# Reshaping a Minibinder Against a Flavobacteriaceae Esterase

The starting design was a 67-residue minibinder whose strands and loops lay against an esterase from Flavobacteriaceae.

Target sequence: MSIKIAYLHGLESNNTGKKNDWLRTVATVYDPLIDYKEENIYTKLKTEIEEFQPELIIGSSMGGYFAYHIAKELNISALLFNPALHSRTFEPDMTGLIHSENDPSIQIIVGENDNVIEPRKTIEIIENKPNIKLTTYDHEHRTPYDVFKKETEKLLN

Starting binder: MKELKITIIKEEDVVRIEFKRGNTIISLFITEKGYGLQQRKENSKGSTSEPMTKEEAFKELYKRLQQ

Structure prediction before any mutation:
Amino acid sequence: MSIKIAYLHGLESNNTGKKNDWLRTVATVYDPLIDYKEENIYTKLKTEIEEFQPELIIGSSMGGYFAYHIAKELNISALLFNPALHSRTFEPDMTGLIHSENDPSIQIIVGENDNVIEPRKTIEIIENKPNIKLTTYDHEHRTPYDVFKKETEKLLN
Amino acid sequence: MKELKITIIKEEDVVRIEFKRGNTIISLFITEKGYGLQQRKENSKGSTSEPMTKEEAFKELYKRLQQ
Repeated sequence: MSIKIAYLHGLESNNTGKKNDWLRTVATVYDPLIDYKEENIYTKLKTEIEEFQPELIIGSSMGGYFAYHIAKELNISALLFNPALHSRTFEPDMTGLIHSENDPSIQIIVGENDNVIEPRKTIEIIENKPNIKLTTYDHEHRTPYDVFKKETEKLLN
Repeated sequence: MKELKITIIKEEDVVRIEFKRGNTIISLFITEKGYGLQQRKENSKGSTSEPMTKEEAFKELYKRLQQ
């Protein structure tokens, strides 16, 4: 039985490409095309992810912001790439977000040279959260394919 | 009978082979880790896929292309 993974793309991205394609060869994948400007989008995605029952939620940038909150609410492990936890160019409709006391395992990958989501502020936000582990790479806002594979593979076993 | 269009895309270590007939797209994904198969309608918003062995993927692909 293959692991089930939900993969949430960033605000200006989509659900296609080599990262998505690679995931489909190692996991059962739910990677919807997301319109973050849609009304009630948080509730919609949370409901769809809850129905899918993933063992891991992966999110990039805006998708990382959603994955962070959905993972905590549903108590599901998450892998976040340059998550937009503290800075967003657009504020999505977070109606239905419930702050949870759950502390699922969360891995955060940040690029040291990310000039869109300042990595030092991300570090500050999570430094007091023992359930969250952060790894730094020498890259920018877009996570390299090899980094994406490496960090995902650590969690597939 | 509608024309079958085949597109092969390779990026890094991932190969995606798309079989398009009408509004139906069947995609085969190949890496050193395994195979994946996905069927969707053109312009669909979301889909799910399941990883497979090489034998399973080609058997399932053949079956879907017959329909």

Binder strands 2 and 3 covered the target helix bearing K18, D21, W22, R24 and T25. Strand 5 paired with the backbone of target V29, while a loop reached target Y145 and K149.

All structures and binding outcomes here were computed; none was measured. Each variant was compared with the baseline, the best design so far.

## 1. G36L

Binder G36, in strand 4, grazed target R24 and T25. The swap to leucine came out far behind in the prediction. No reliable pose emerged, perhaps because the larger side chain lacked room against the helix.

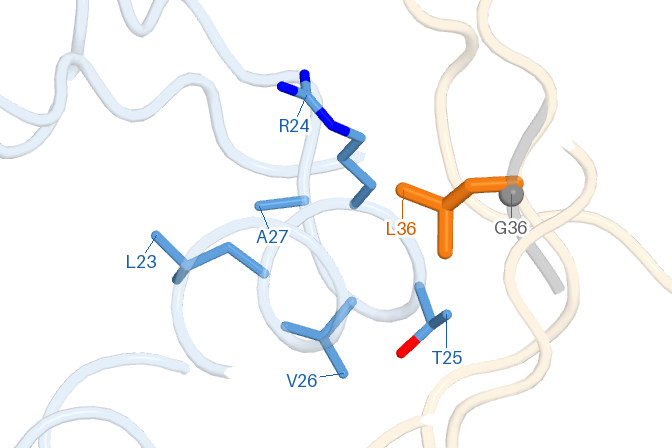
G36L overlaid on the baseline pose near target R24 and T25, with the old residue gray, the new orange and the target's residues blue. The close-ups each come from a single predicted structure, whose polar contacts are dashed; only those that persist from model to model count as bonds in the text.

## 2. T31S + S47G

Binder T31, in strand 3, touched target W22 and hydrogen-bonded to T25; binder S47, in strand 5, brushed target R24 and V29 through D31. Together the swaps were predicted to strengthen binding greatly, and both entered the baseline.

Binder S31 kept the hydrogen bond but left target W22, and G47 made no steady contact. Smaller residues may have let the sheet settle better, though neither swap was tested alone.

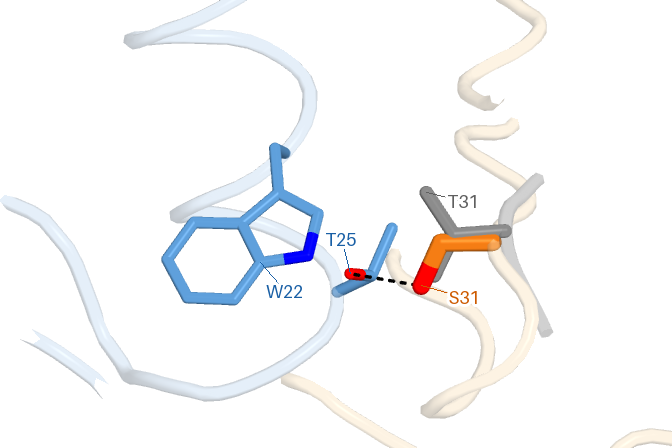
T31S beside target W22 and T25.

## 3. E50T

Binder E50, in strand 5, lightly touched target R24 and T28. Threonine came out ahead in the prediction and was carried forward. It only skimmed target T28, so the contacts did not explain the gain.

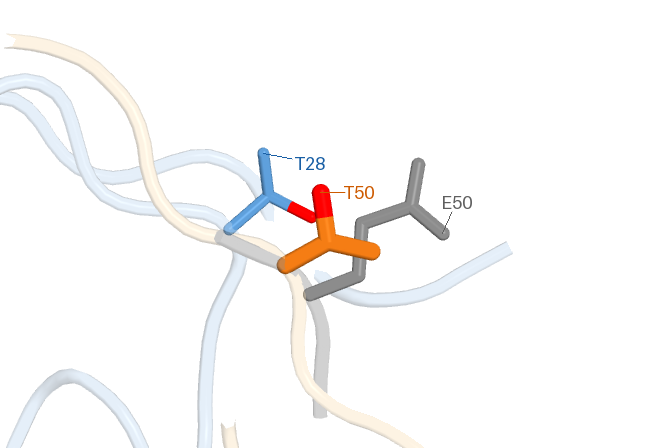
E50T beside target T28.

## 4. R16L

Binder R16, in strand 2, formed a salt bridge with target D21. Leucine was expected to hurt, and the baseline stood. It hardly reached that aspartate, and losing the charge pair was the likely cost.

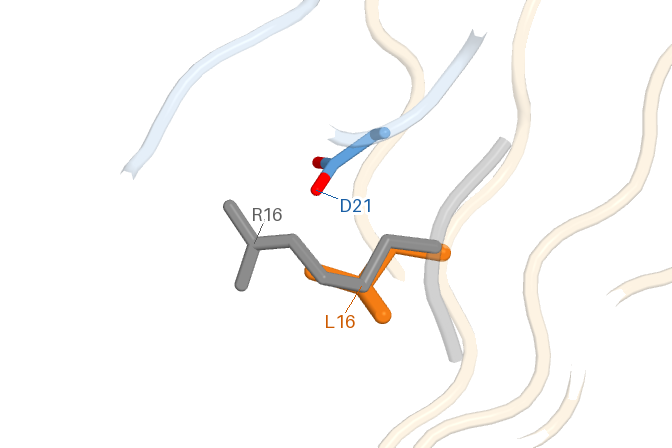
R16L near target D21.

## 5. S31R

Binder S31 rested on target T25 and hydrogen-bonded to it. Arginine was predicted to weaken binding sharply. Both interactions survived, but binder V14 lost target K18 and binder K33 lost target V26, suggesting that the added bulk disturbed neighboring packing.

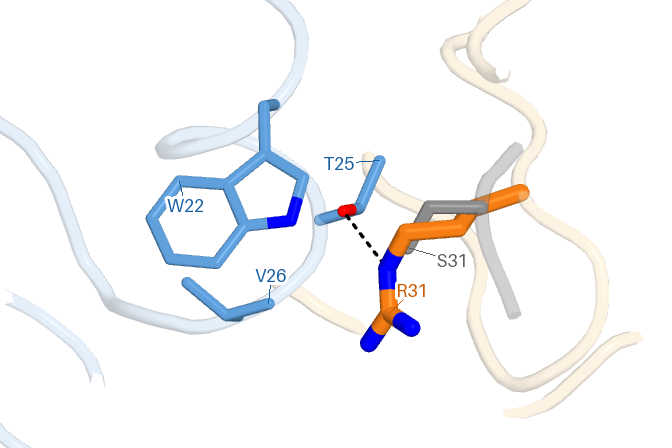
S31R with target W22, T25 and V26.

## 6. F29M

Binder F29, in strand 3, lay against target D21 and R24. Methionine came out about level in the prediction and was not adopted. It touched the same pair, its flexible nonpolar chain apparently standing in for the ring.

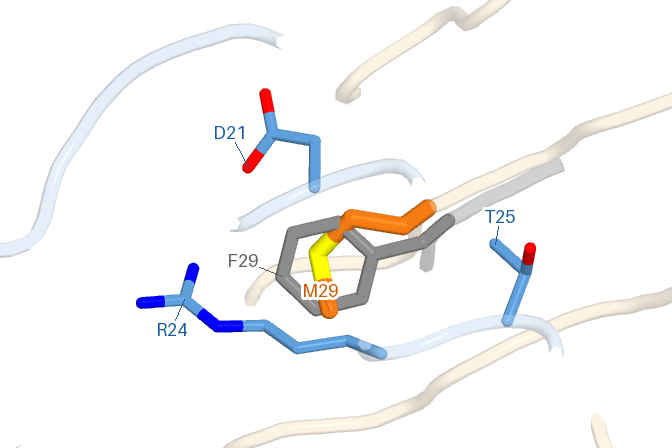
F29M with target D21, R24 and T25.

## 7. F29V + S31L

Binder F29 covered target D21 and R24, while binder S31 bonded to target T25. This variant fell far behind in the prediction and could not be placed reliably. Valine may have been too short, leucine too bulky, or both.

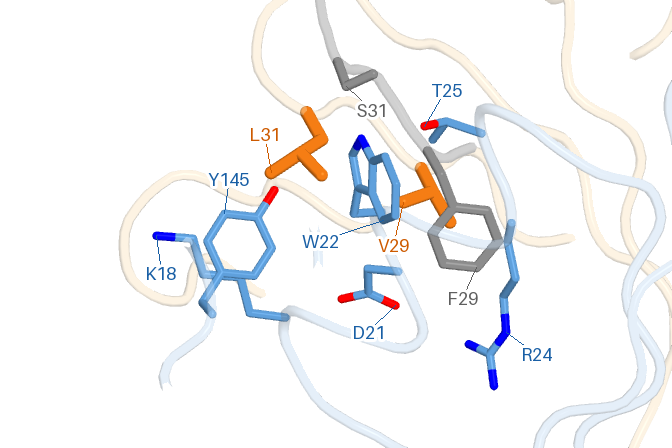
F29V + S31L near target D21, W22, R24 and T25.

## 8. E11Q + F29L

Binder E11, in strand 1, hydrogen-bonded to the backbone of target K18, near the like-charged D21; binder F29 touched target D21 and R24. The pair of swaps was predicted to weaken binding.

The new residues kept the bond and packing, and the like-charge pairing disappeared. However, binder V14 lost target W22, and binder R16 approached the positive target R24. Either change might have contributed, and neither swap could be singled out.

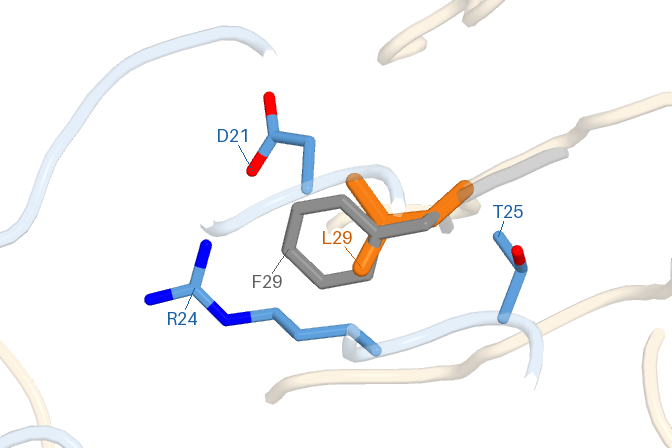
F29L with target D21, R24 and T25.

## 9. T48F

Binder T48, in strand 5, made glancing contact with target T28, V29, Y30 and F52. Phenylalanine left predicted binding essentially unchanged, so threonine stayed. The ring settled against target F52, apparently to little net benefit.

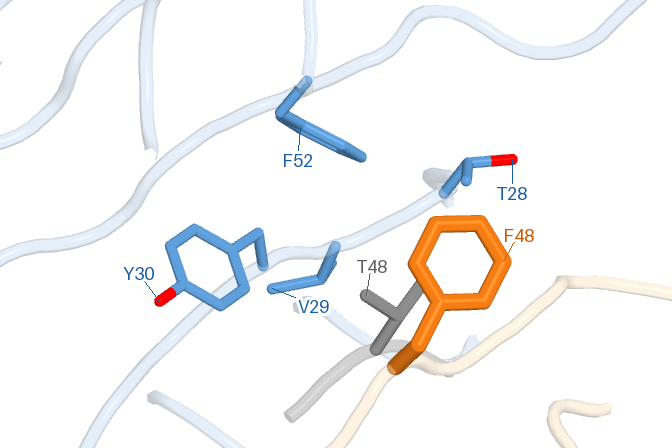
T48F near target Y30 and F52.

## 10. E12L + R16Y

Binder loop residue E12 touched target Y145 and formed a salt bridge with target K18; binder R16 bridged to target D21. These swaps were expected to hurt badly.

The pose shifted. L12 still touched target K18, and Y16 hydrogen-bonded to target D21 and R24, but both salt bridges vanished, and binder D13 lost target Y145 and K149. The new bonds probably could not replace that charge network.

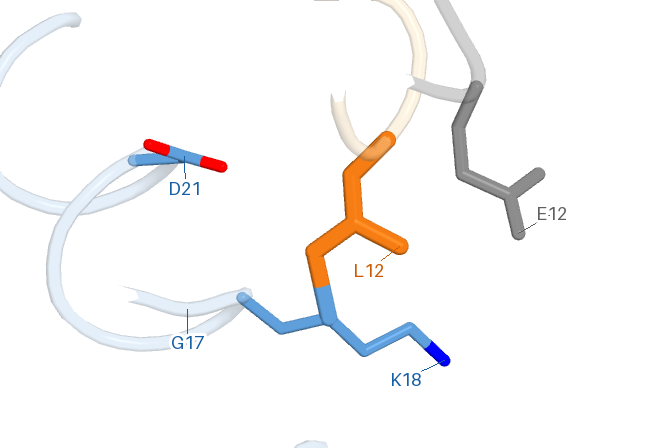
E12L near target K18 and D21, with the old binder overlaid on the new pose.

## 11. S49M + P51L

In strand 5, binder S49 touched target R24 and paired with the V29 backbone; binder P51 met target S2 and V26 through T28. The prediction put this variant far behind, with no dependable pose. Larger hydrophobic groups may have disrupted strand pairing, though their separate effects were unknown.

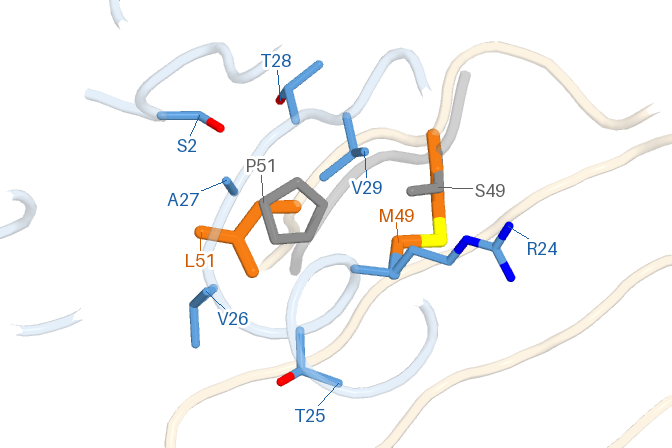
S49M + P51L with target S2 and R24 through V29.

## 12. F29R

Binder F29 sat against target D21 and R24. Swapping it for arginine was predicted to weaken binding severely. No convincing pose remained, possibly because a positive charge now crowded target R24 and binder R16.

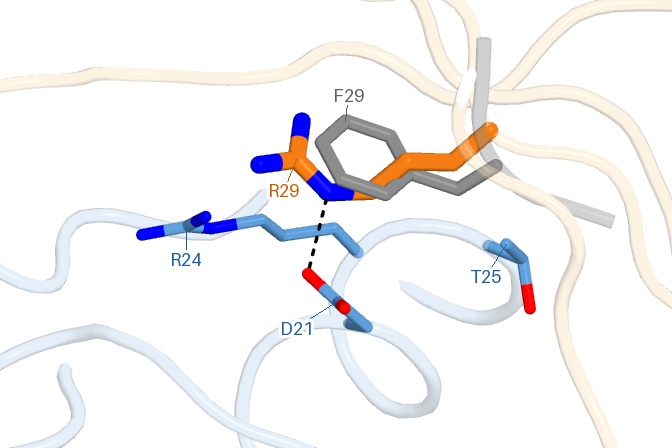
F29R with target D21, R24 and T25.

## 13. V14R + S31W

Binder V14, in strand 2, nestled among target K18, D21 and W22, and binder S31 bonded to target T25. The variant came out far behind in the prediction. Its placement was uncertain; either large side chain could have obstructed the approach to the helix.

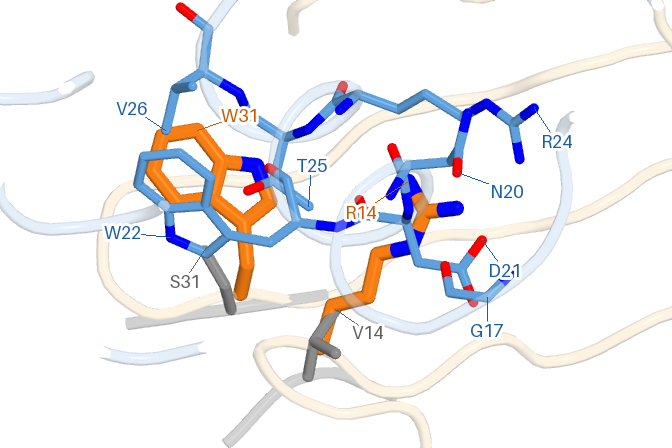
V14R + S31W overlaid on the baseline pose near target D21, W22 and T25.

## 14. P51R

Binder P51 rested on target S2, V26, A27 and T28. Arginine was expected to help greatly and joined the baseline.

R51 lay against target S2 and T25 through A27, hydrogen-bonded to the T25 backbone, and used its own backbone to bond to target T28. Unlike proline, arginine offers hydrogen-bond donors in both side chain and backbone. The new bonds plausibly outweighed the one lost between binder E11 and target K18.

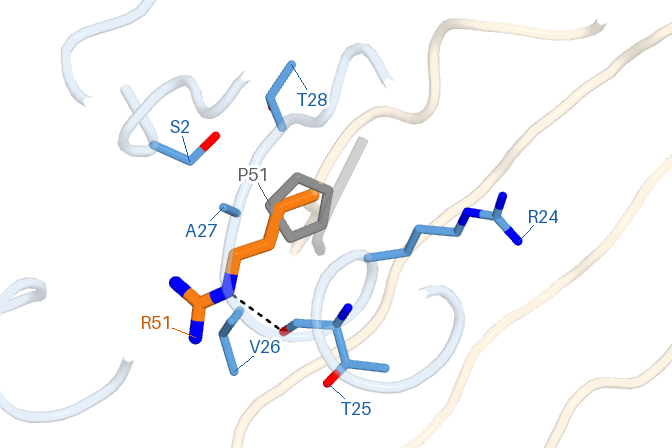
P51R with target S2 and R24 through T28.

## 15. S49T

Binder S49 touched target R24 and shared a backbone hydrogen bond with target V29. Threonine roughly tied in the prediction and was not kept. It preserved both interactions, which probably explained the tie; added contacts from binder K45 to target Y30, P32 and L33 brought no evident gain.

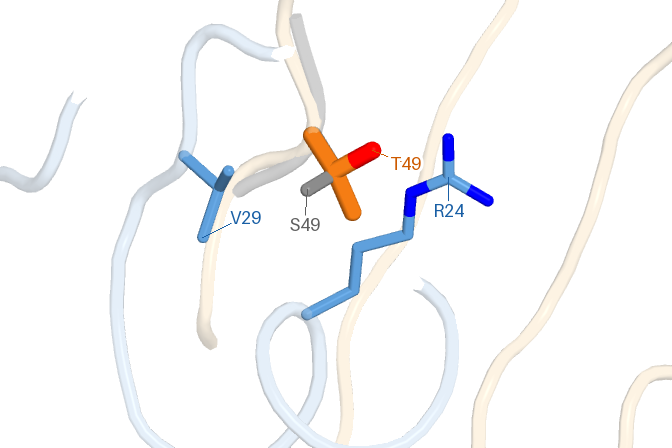
S49T beside target R24 and V29.

## 16. D13N + G36Y

Binder loop residue D13 hydrogen-bonded to target Y145 and formed a salt bridge with K149; binder G36 grazed target R24 and T25. The swaps were predicted to weaken binding greatly, leaving no trustworthy pose. Tyrosine may have crowded the helix, as proposed for G36L, though neutralizing D13 could also have mattered.

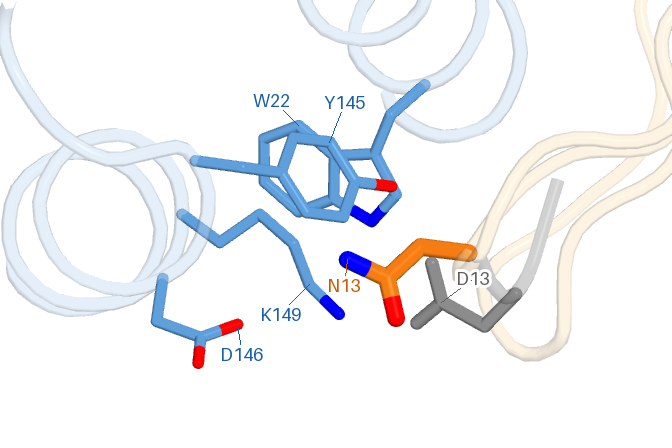
D13N overlaid on the baseline pose near target Y145 and K149.

## 17. S31D + K45V

Binder S31 bonded to target T25. Binder loop residue K45 used its backbone to bond to target N15 and L33, and bridged to target E38 near the like-charged K44. This combination was expected to hurt severely.

The pose shifted: binder D31 had no steady partner, V45 moved onto target K44, L45 and E48, and binder E11 and E12 left target K18. An unwelcome charge at position 31 or the lost lysine salt bridge could have driven the move.

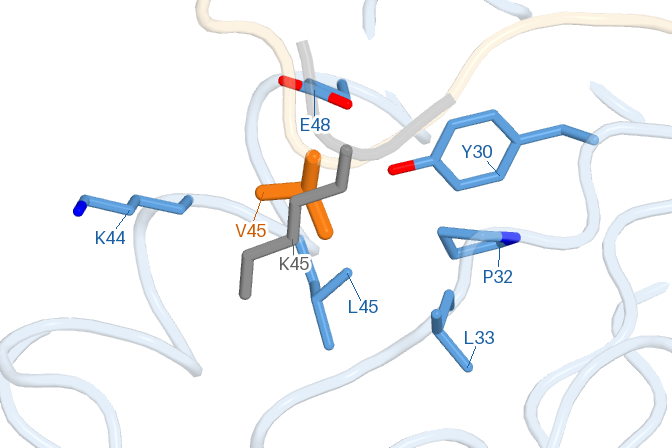
K45V near target K44, L45 and E48, with the old binder overlaid on the new pose.

## The resulting design

The best design was variant 14, carrying T31S + S47G + E50T + P51R. It came out far ahead of the start in the prediction, with a confidently modelled interface in which binder G47 also paired with the backbone of target D31.

Final binder: MKELKITIIKEEDVVRIEFKRGNTIISLFISEKGYGLQQRKENSKGGTSTRMTKEEAFKELYKRLQQ

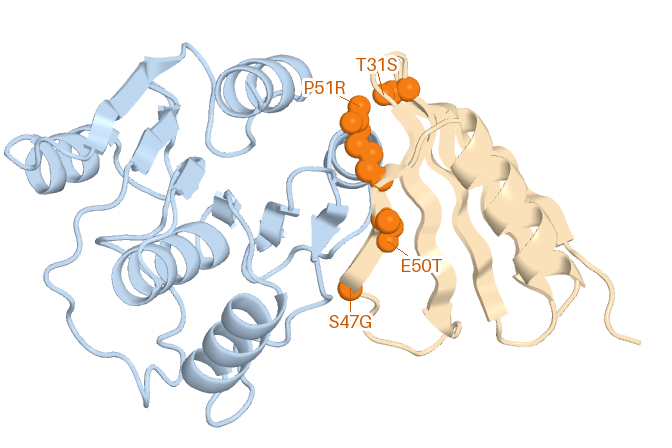
The final complex, with the target pale blue, the binder pale orange and the side chains changed from the start as orange spheres.

## What this target wants

The predictions favored complementary charges around a close-fitting center. Binder E12, D13, R16 and K45 paired with target K18, K149, D21 and E38, respectively, although only R16 was tested alone. Against the helix, they favored keeping binder V14, with phenylalanine or methionine at 29, a small hydrogen-bonding serine at 31 and glycine at 36.

Along binder strand 5, they favored backbone pairing through glycine at 47 (tested only alongside T31S) and serine or threonine at 49, with threonine at 50 and a hydrogen-bonding arginine at 51. They argued against bulk at binder positions 31 and 36, arginine at 29, and trading away salt bridges for uncharged contacts.